The target is a Rieske 2Fe-2S domain-containing protein from Pseudomonadota, possibly just one domain of it. Its binding site spans strands, loops and short helical stretches, mixing many acidic side chains with a few hydrophobic ones.

Target sequence: MLEKICSVDDVWEGEFVEFSLTDFDVLIVHADDGSFHAFESKCPHQDQTLGDASFEGNILTCPAHLWQFDVLTGKGVNPTGCKLKGFSCVVKDDEVYVDTDVLIEIG

Starting antibody Fv: VH: QVQLVQSGAEVKKPGASVKVSCKAFGWKVTNNTIHWVRQAPGQGLEWVGWIKIYNVETNYAQKFQGRVTMTRDTSISTAYMELSRLRSDDTAVYYCAREYQKYKALAIWGQGTMVTVSS VL: DIQMTQSPSSVSASVGDRVTIACRASESISDYLNWYQQRPGKAPQLLIYAADKRPSGVPSRFSGSGSGTDFTLTINSLQPEDFATYYCQQSDSDRFTFGGGTKLEIK

This is the structural model for those sequences.
């Protein structure tokens, strides 16, 4: 079920913001192309939050071992064998909604 | 929804210290830069400094070096500014603001905290 | 530190007028120049960033221009809610500095 997370004005282009949900934290990413994406705030390498990651040029960098992910696809760039856990993310009436029951791999 | 809420007004005597809090609601402040800006009554805006939340790196305006300390507590999503050895010309409204990191602009502002320094 | 000079310090105008506010930096700041609007008794609000970019929700009658050292905020067709104080601010340096402000008053 879609759940309202924030307003589009809460996450500006080229940023991400971390939000607490009931069972886990989610990153809402406003990519350089204007699109919104949602990922579990958890590095797939180990049980580390991505809330303190760096983000530039659509590349999210985990601080632990500097694993890098392309937020448009959710896929690892360095190393290439990993991916973020992505969720369905839609914008409706300037509100950002996420369905955490729907895993998404963006292409 | 996303907002910064600051602690209430303070009245202090010269020589005292004040610690103003800035609590984030509606998001987790884990990888943000929080700025502090003050405004004396009837005057313009004056930048005090910033703190990077994740690593506690700080940068202060030269006039506040040695008198200001910025800290944070990520468990409660709160940033702090402490100003010591207060004087009457420190009387001002103190604002916190979240930086829009990509363009280094102050996008989200707290409501302000009035600090009055009087004998 | 980089000094920011605003002119004029105040201006009187009528609803429907066009107003121009100037901001000059003591050294080149490229396009790292932001404008803020502050209504009486309120916190400042971001009005323009990166010299000429307008946040979502800011009316199109506000525009910014310039690069290097000379910057301009233009307000076309003034509205009653535009009577406020306007500040420029440079973010090229790690130490931000503000202009002295321009108070826009109703004639």

Binder residues carry H: for the heavy chain or L: for the light chain, target residues have no prefix, and numbering is sequential along each chain. Every structure and outcome here comes from a computed prediction of the interface, not from measurement.

What happens with H:K28R, which exchanges one positive side chain for another in CDR-H1?

Prediction: The candidate is a poorer predicted binder than the start. H:K28 forms a backbone hydrogen bond with E18 and a salt bridge with D25. Arginine keeps the charge, but the complex cannot be modelled reliably, so the cause is unclear.

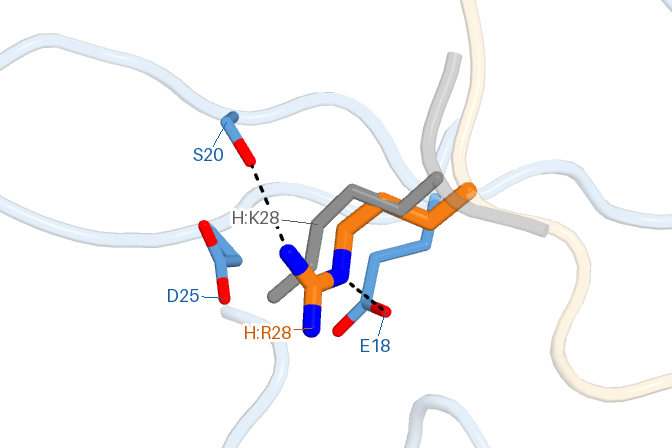
H:K28R near E18, S20 and D25, with the old side chain gray, the new one orange and target residues blue. Here and below, any dashes link polar atoms that lie close in one sampled model; the text counts only contacts that most of the models share.

How does L:Y49D, in the light-chain framework, compare with the start?

Prediction: Modelled affinity decreases. L:Y49 rests against W12, while the aspartate has no dependable placement. Trading an aromatic ring for a negative charge plausibly suits neither the tryptophan nor the acidic surface around it.

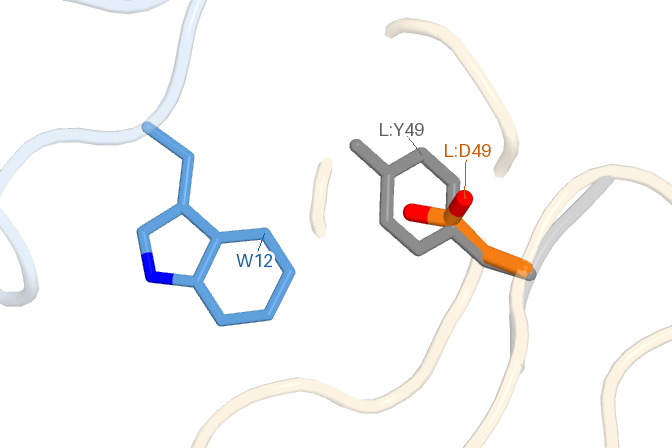
L:Y49D beside W12, with the variant laid onto the earlier pose.

What does H:R98F do at the base of CDR-H3?

Prediction: It lowers predicted affinity. H:R98 makes a salt bridge with E15 and a hydrogen bond to the D10 backbone. The candidate's binding geometry is uncertain, but a phenyl ring can supply neither interaction.

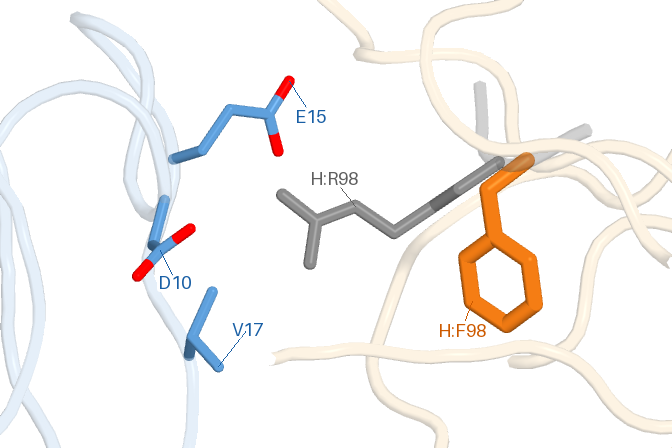
H:R98F with D10, E15 and V17.

Suppose H:N31D/L:P55M changes CDR-H1 and CDR-L2 together. What follows?

Prediction: The pair gives a poorer predicted binder. H:N31 touches F16 and D52 and hydrogen-bonds to the A53 backbone, while L:P55 lies against W12. Aspartate might be repelled by D52, but with two substitutions and no trustworthy structure, neither can be singled out.

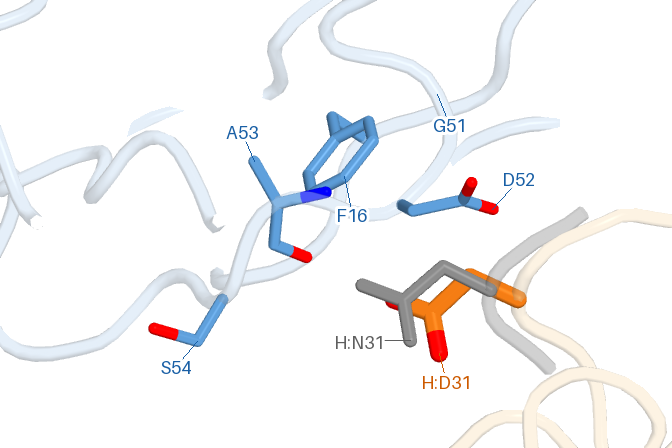
H:N31D among F16, G51, D52, A53 and S54.

What about H:W27K/H:K28E, at neighbouring positions in CDR-H1?

Prediction: Computed affinity is about the same, and the start remains the running best. The binder shifts on the target. Where H:W27 covers V17 and F19, lysine meets I5 and F19 and forms a salt bridge with E3. Position H:28 loses D25 and moves its backbone pairing from E18 to S20. H:V29 now touches V17 and F19, and H:T30 pairs with the E18 backbone, which may offset losses that extend to D10, G51 and D52.

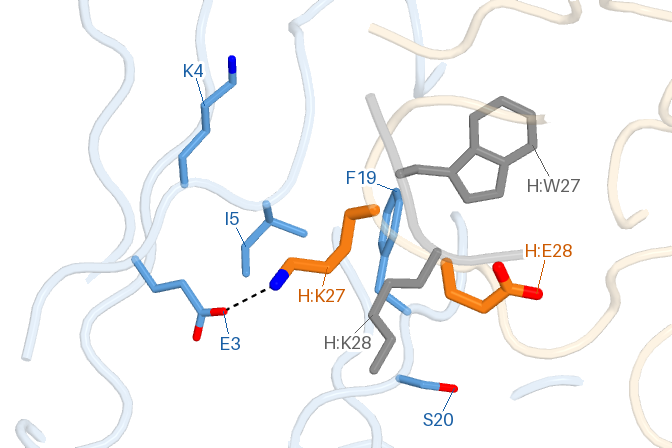
H:W27K/H:K28E near E3, I5, F19 and S20, with the old binder laid onto the new pose.

How does H:A107R/L:S56R fare, with arginines in CDR-H3 and CDR-L2?

Prediction: This is a better predicted binder, and it becomes the running best. H:R107 keeps alanine's contact with W12 and adds a hydrogen bond to the D9 backbone. L:R56 replaces serine's hydrogen bond to D9 with salt bridges to D9 and D94. Elsewhere, H:N31 gains a backbone bond with G51, and H:R98 loses its bond to D10. Charge complementarity probably helps, although this candidate does not separate the two substitutions.

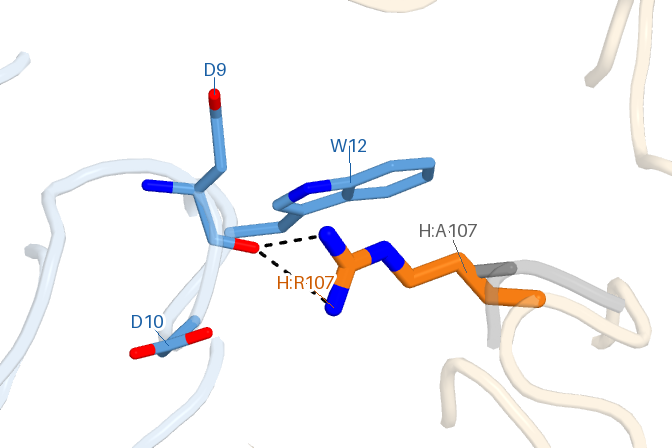
H:A107R with D9, D10 and W12.

On that background, what is the effect of H:G26L/H:Y100A, in CDR-H1 and CDR-H3?

Prediction: Expected affinity decreases sharply. H:G26 only grazes F19, whereas H:Y100 lies against W12, E13 and E15 and hydrogen-bonds to the E13 backbone. No reliable complex emerges. Removing the ring, replacing a flexible glycine, or both could be responsible.

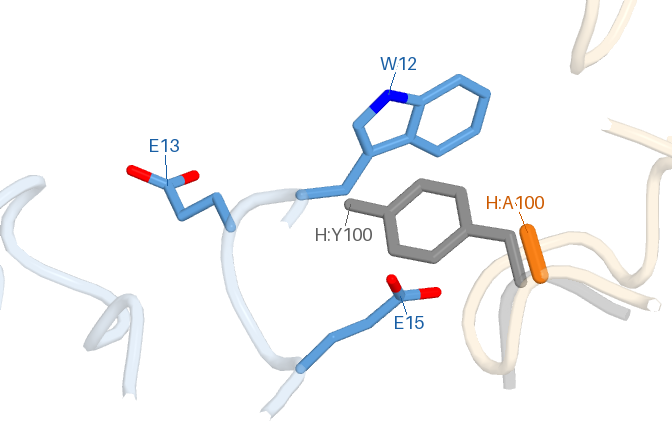
H:Y100A with W12, E13 and E15.

Does H:T30N, in CDR-H1, make a difference?

Prediction: Modelled affinity is essentially unchanged, so threonine stays. In the running best, H:T30 touches G51 and hydrogen-bonds to its backbone. Asparagine bonds to E18 instead, apparently an even trade.

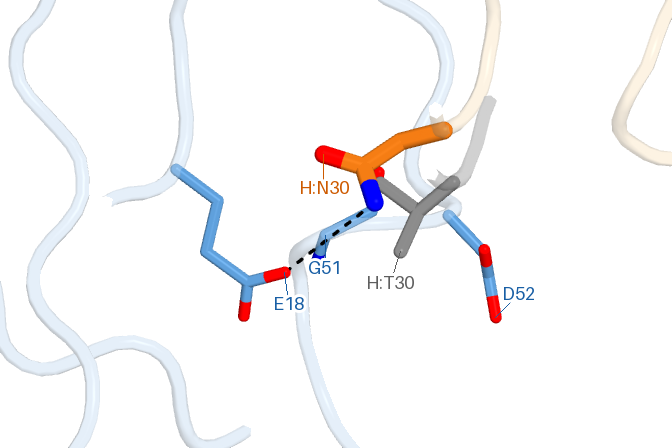
H:T30N with E18, G51 and D52.

Where does H:Y54D, in CDR-H2, leave the design?

Prediction: It is a poorer predicted binder. The tyrosine rests on D52 and P63, while aspartate makes no lasting contact with the target. Lost packing and a like charge near D52 are both reasonable explanations.

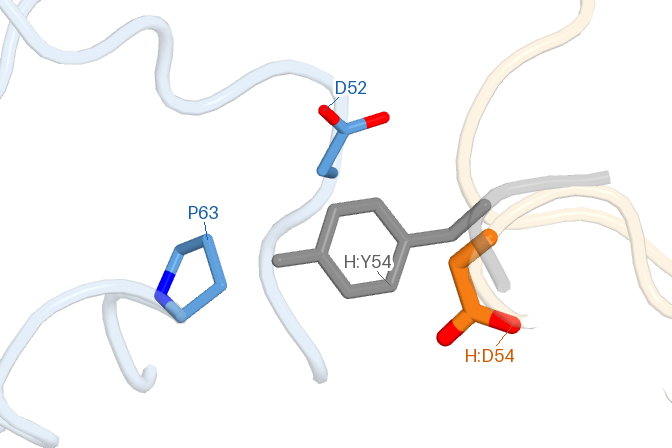
H:Y54D with D52 and P63.

What if H:R107F puts an aromatic ring beside W12?

Prediction: Computed affinity decreases. Phenylalanine still meets W12 but gives up arginine's hydrogen bond to the D9 backbone, and H:T30 and H:N31 lose their contacts with G51. This suggests that a polar group is useful at H:107.

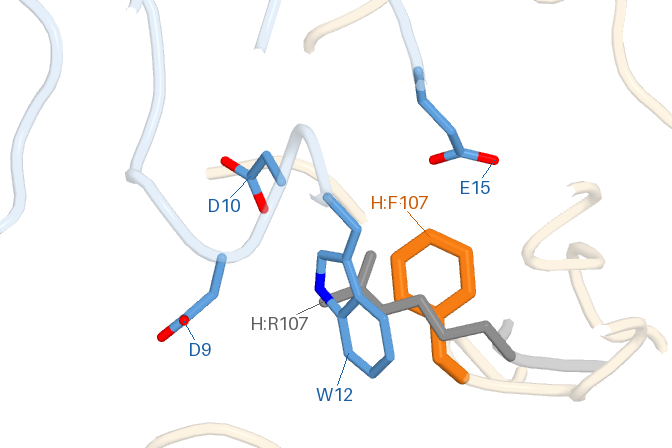
H:R107F with D9, D10, W12 and E15.

How does H:T30N/H:R107Q, which introduces two amides, compare?

Prediction: Expected affinity increases, and both substitutions join the running best. H:N30 still touches G51 but bonds to E18 in place of the G51 backbone. H:Q107 stays on W12 and exchanges the D9 backbone bond for one to E15, while L:R56 gains contact with V8. Since H:T30N alone is neutral, glutamine seems to make the difference, at least alongside H:N30.

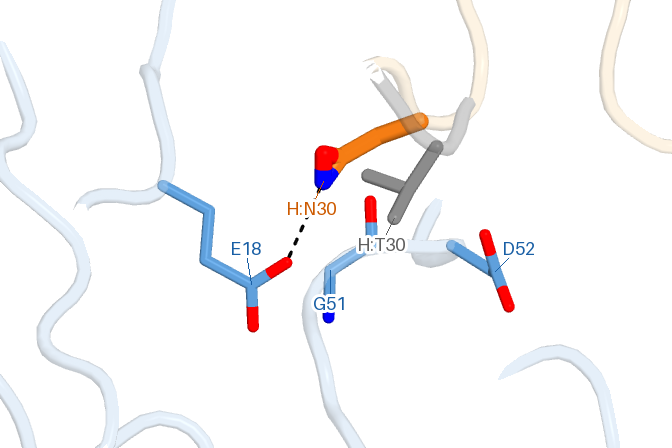
H:T30N, from the paired substitution, near E18, G51 and D52.

What comes of shortening that CDR-H1 side chain with H:N30S?

Prediction: The result is a better predicted binder and the new running best. Serine keeps asparagine's hydrogen bond to E18 and its contact with G51, and framework residue H:V2 gains contact with F19. The smaller side chain may fit more easily, though the local contacts do not explain the gain.

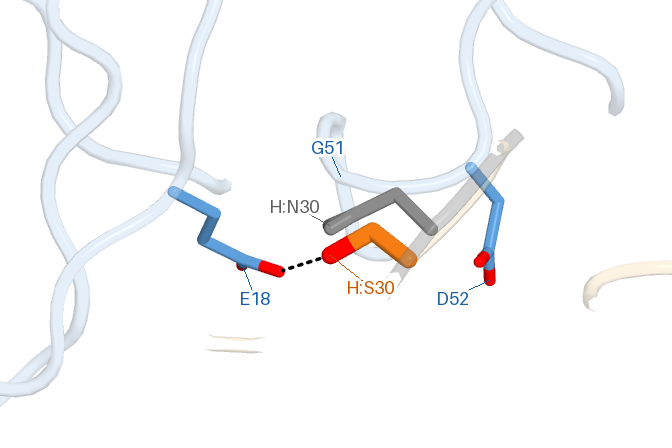
H:N30S with E18, G51 and D52.

How is a positive charge received in the framework, with L:Y49R?

Prediction: Modelled affinity falls steeply. L:Y49 now only brushes W12, and arginine packs against it. H:R98 and H:Q107 gain bonds to the target backbone and H:K102 gains a salt bridge with E13, while H:V2 loses F19 and H:N31 loses its packing on A53. These mixed changes do not account for so large a decrease.

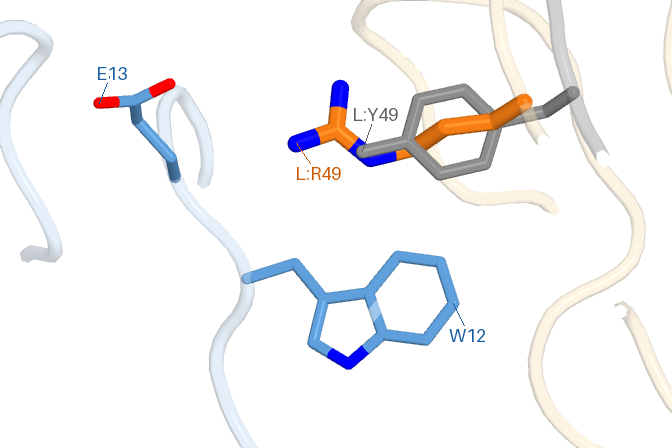
L:Y49R with W12 and E13.

What results from H:G26L/H:Y54I, which places aliphatic side chains in CDR-H1 and CDR-H2?

Prediction: The candidate is a far poorer predicted binder. Leucine, like glycine, scarcely reaches F19, and it only skims S20. Isoleucine keeps tyrosine's contact with D52 but loses P63. Lost packing or an altered CDR-H1 backbone could contribute, and their shares are unknown.

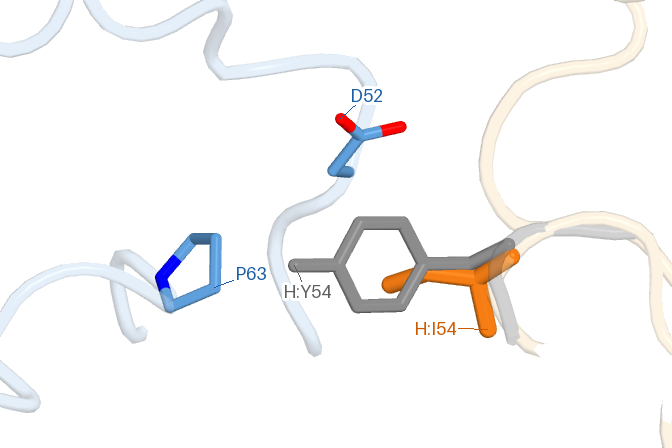
H:Y54I with D52 and P63.

What happens when H:S30N/L:R56S restores two earlier residues?

Prediction: There is a large decrease in predicted affinity. Position H:30 keeps E18 and G51, but L:S56 offers only a hydrogen bond to D9 in place of arginine's packing and its salt bridges to D9 and D94. H:R98 regains its D10 bond, and H:N31 loses packing on A53. Asparagine alone is already less favorable than serine at H:30, but the larger drop here suggests that L:R56 matters too.

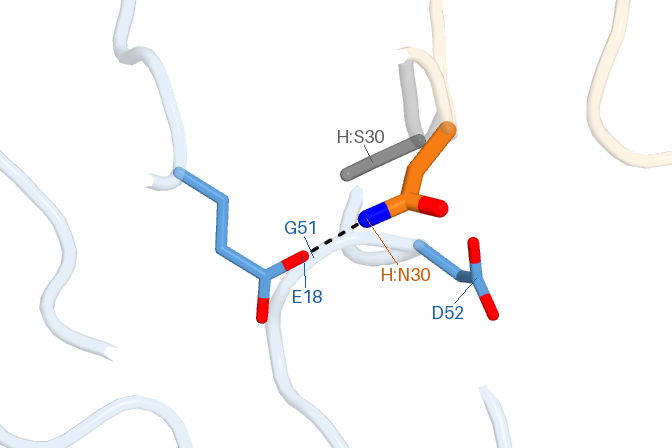
H:S30N with E18, G51 and D52.

How does the design respond to H:K28D/H:Y54M, in CDR-H1 and CDR-H2?

Prediction: It becomes a much poorer predicted binder. The substitutions remove both the lysine that pairs with D25 and the ring that covers D52 and P63. Repulsion from D25 is conceivable, but the new arrangement is too uncertain to show it, and neither substitution is tested alone.

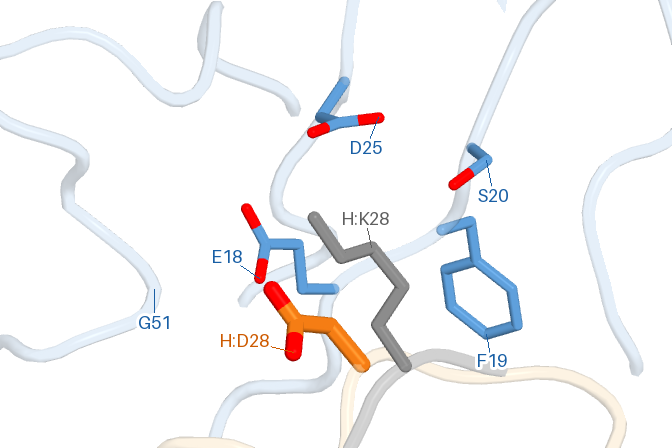
H:K28D near E18, F19, S20 and D25, with the variant laid onto the earlier pose.

What does H:W27Y/H:S30N do within CDR-H1?

Prediction: Computed affinity decreases greatly. Tyrosine meets V17 and F19 as tryptophan does, and asparagine retains serine's partners, E18 and G51, so the contacts offer no clear explanation. The smaller ring may cover the patch less fully, adding to the cost of asparagine.

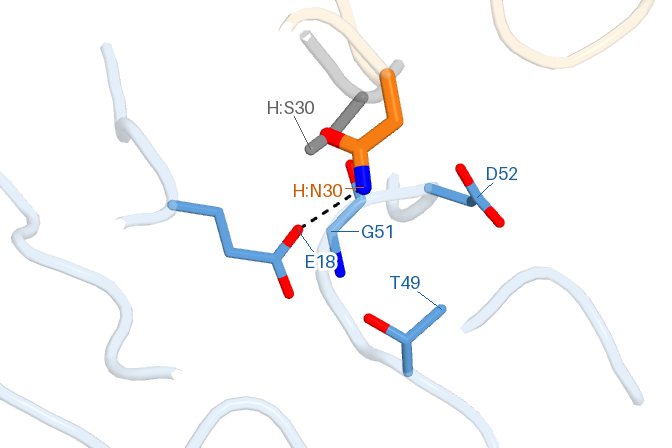
H:S30N with E18, T49, G51 and D52.

The best design overall carries H:T30S/H:A107Q/L:S56R relative to the start. It is a far better predicted binder than the start, and its interface is modelled with moderate confidence.

Final sequence: VH: QVQLVQSGAEVKKPGASVKVSCKAFGWKVSNNTIHWVRQAPGQGLEWVGWIKIYNVETNYAQKFQGRVTMTRDTSISTAYMELSRLRSDDTAVYYCAREYQKYKALQIWGQGTMVTVSS VL: DIQMTQSPSSVSASVGDRVTIACRASESISDYLNWYQQRPGKAPQLLIYAADKRPRGVPSRFSGSGSGTDFTLTINSLQPEDFATYYCQQSDSDRFTFGGGTKLEIK

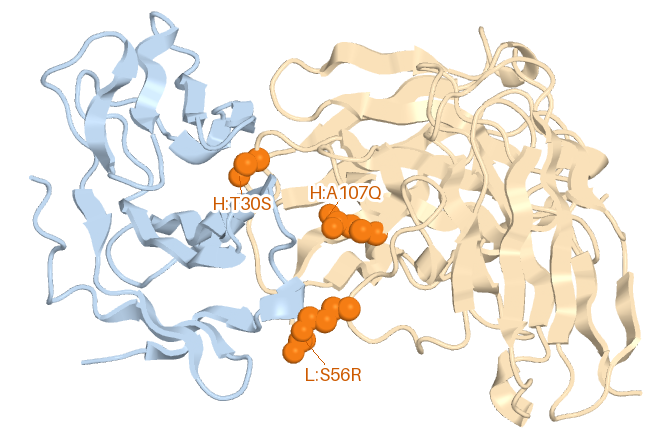
The whole final complex, with the target pale blue, the binder pale orange and side chains that differ from the start as orange spheres.

The predictions favor a binder that surrounds W12 and meets the target's acids at specific points. H:Y100, H:Q107, L:L46 and L:P55 gather around W12, with glutamine the apparent preference at H:107. Positive side chains supply the salt bridges: H:K28 to D25, H:R98 to E15, H:K102 to D32, and L:R56 to D9 and D94. The favored design also has a large aromatic at H:27 over V17 and F19, a small hydrogen-bonding serine at H:30 beside E18, asparagine at H:31 along the backbone from G51 to A53, and tyrosine at H:54 over D52 and P63.

The predictions disfavor aspartate at L:49 or H:54 and phenylalanine at H:98 or H:107. They also favor keeping H:G26 and H:Y100, although that evidence, like the evidence for H:W27, H:N31 and L:R56, comes from paired substitutions. Positive charge needs the proper place and shape even on this acidic surface, since arginine lowers predicted affinity at H:28 and does so sharply at L:49, where tyrosine is preferred.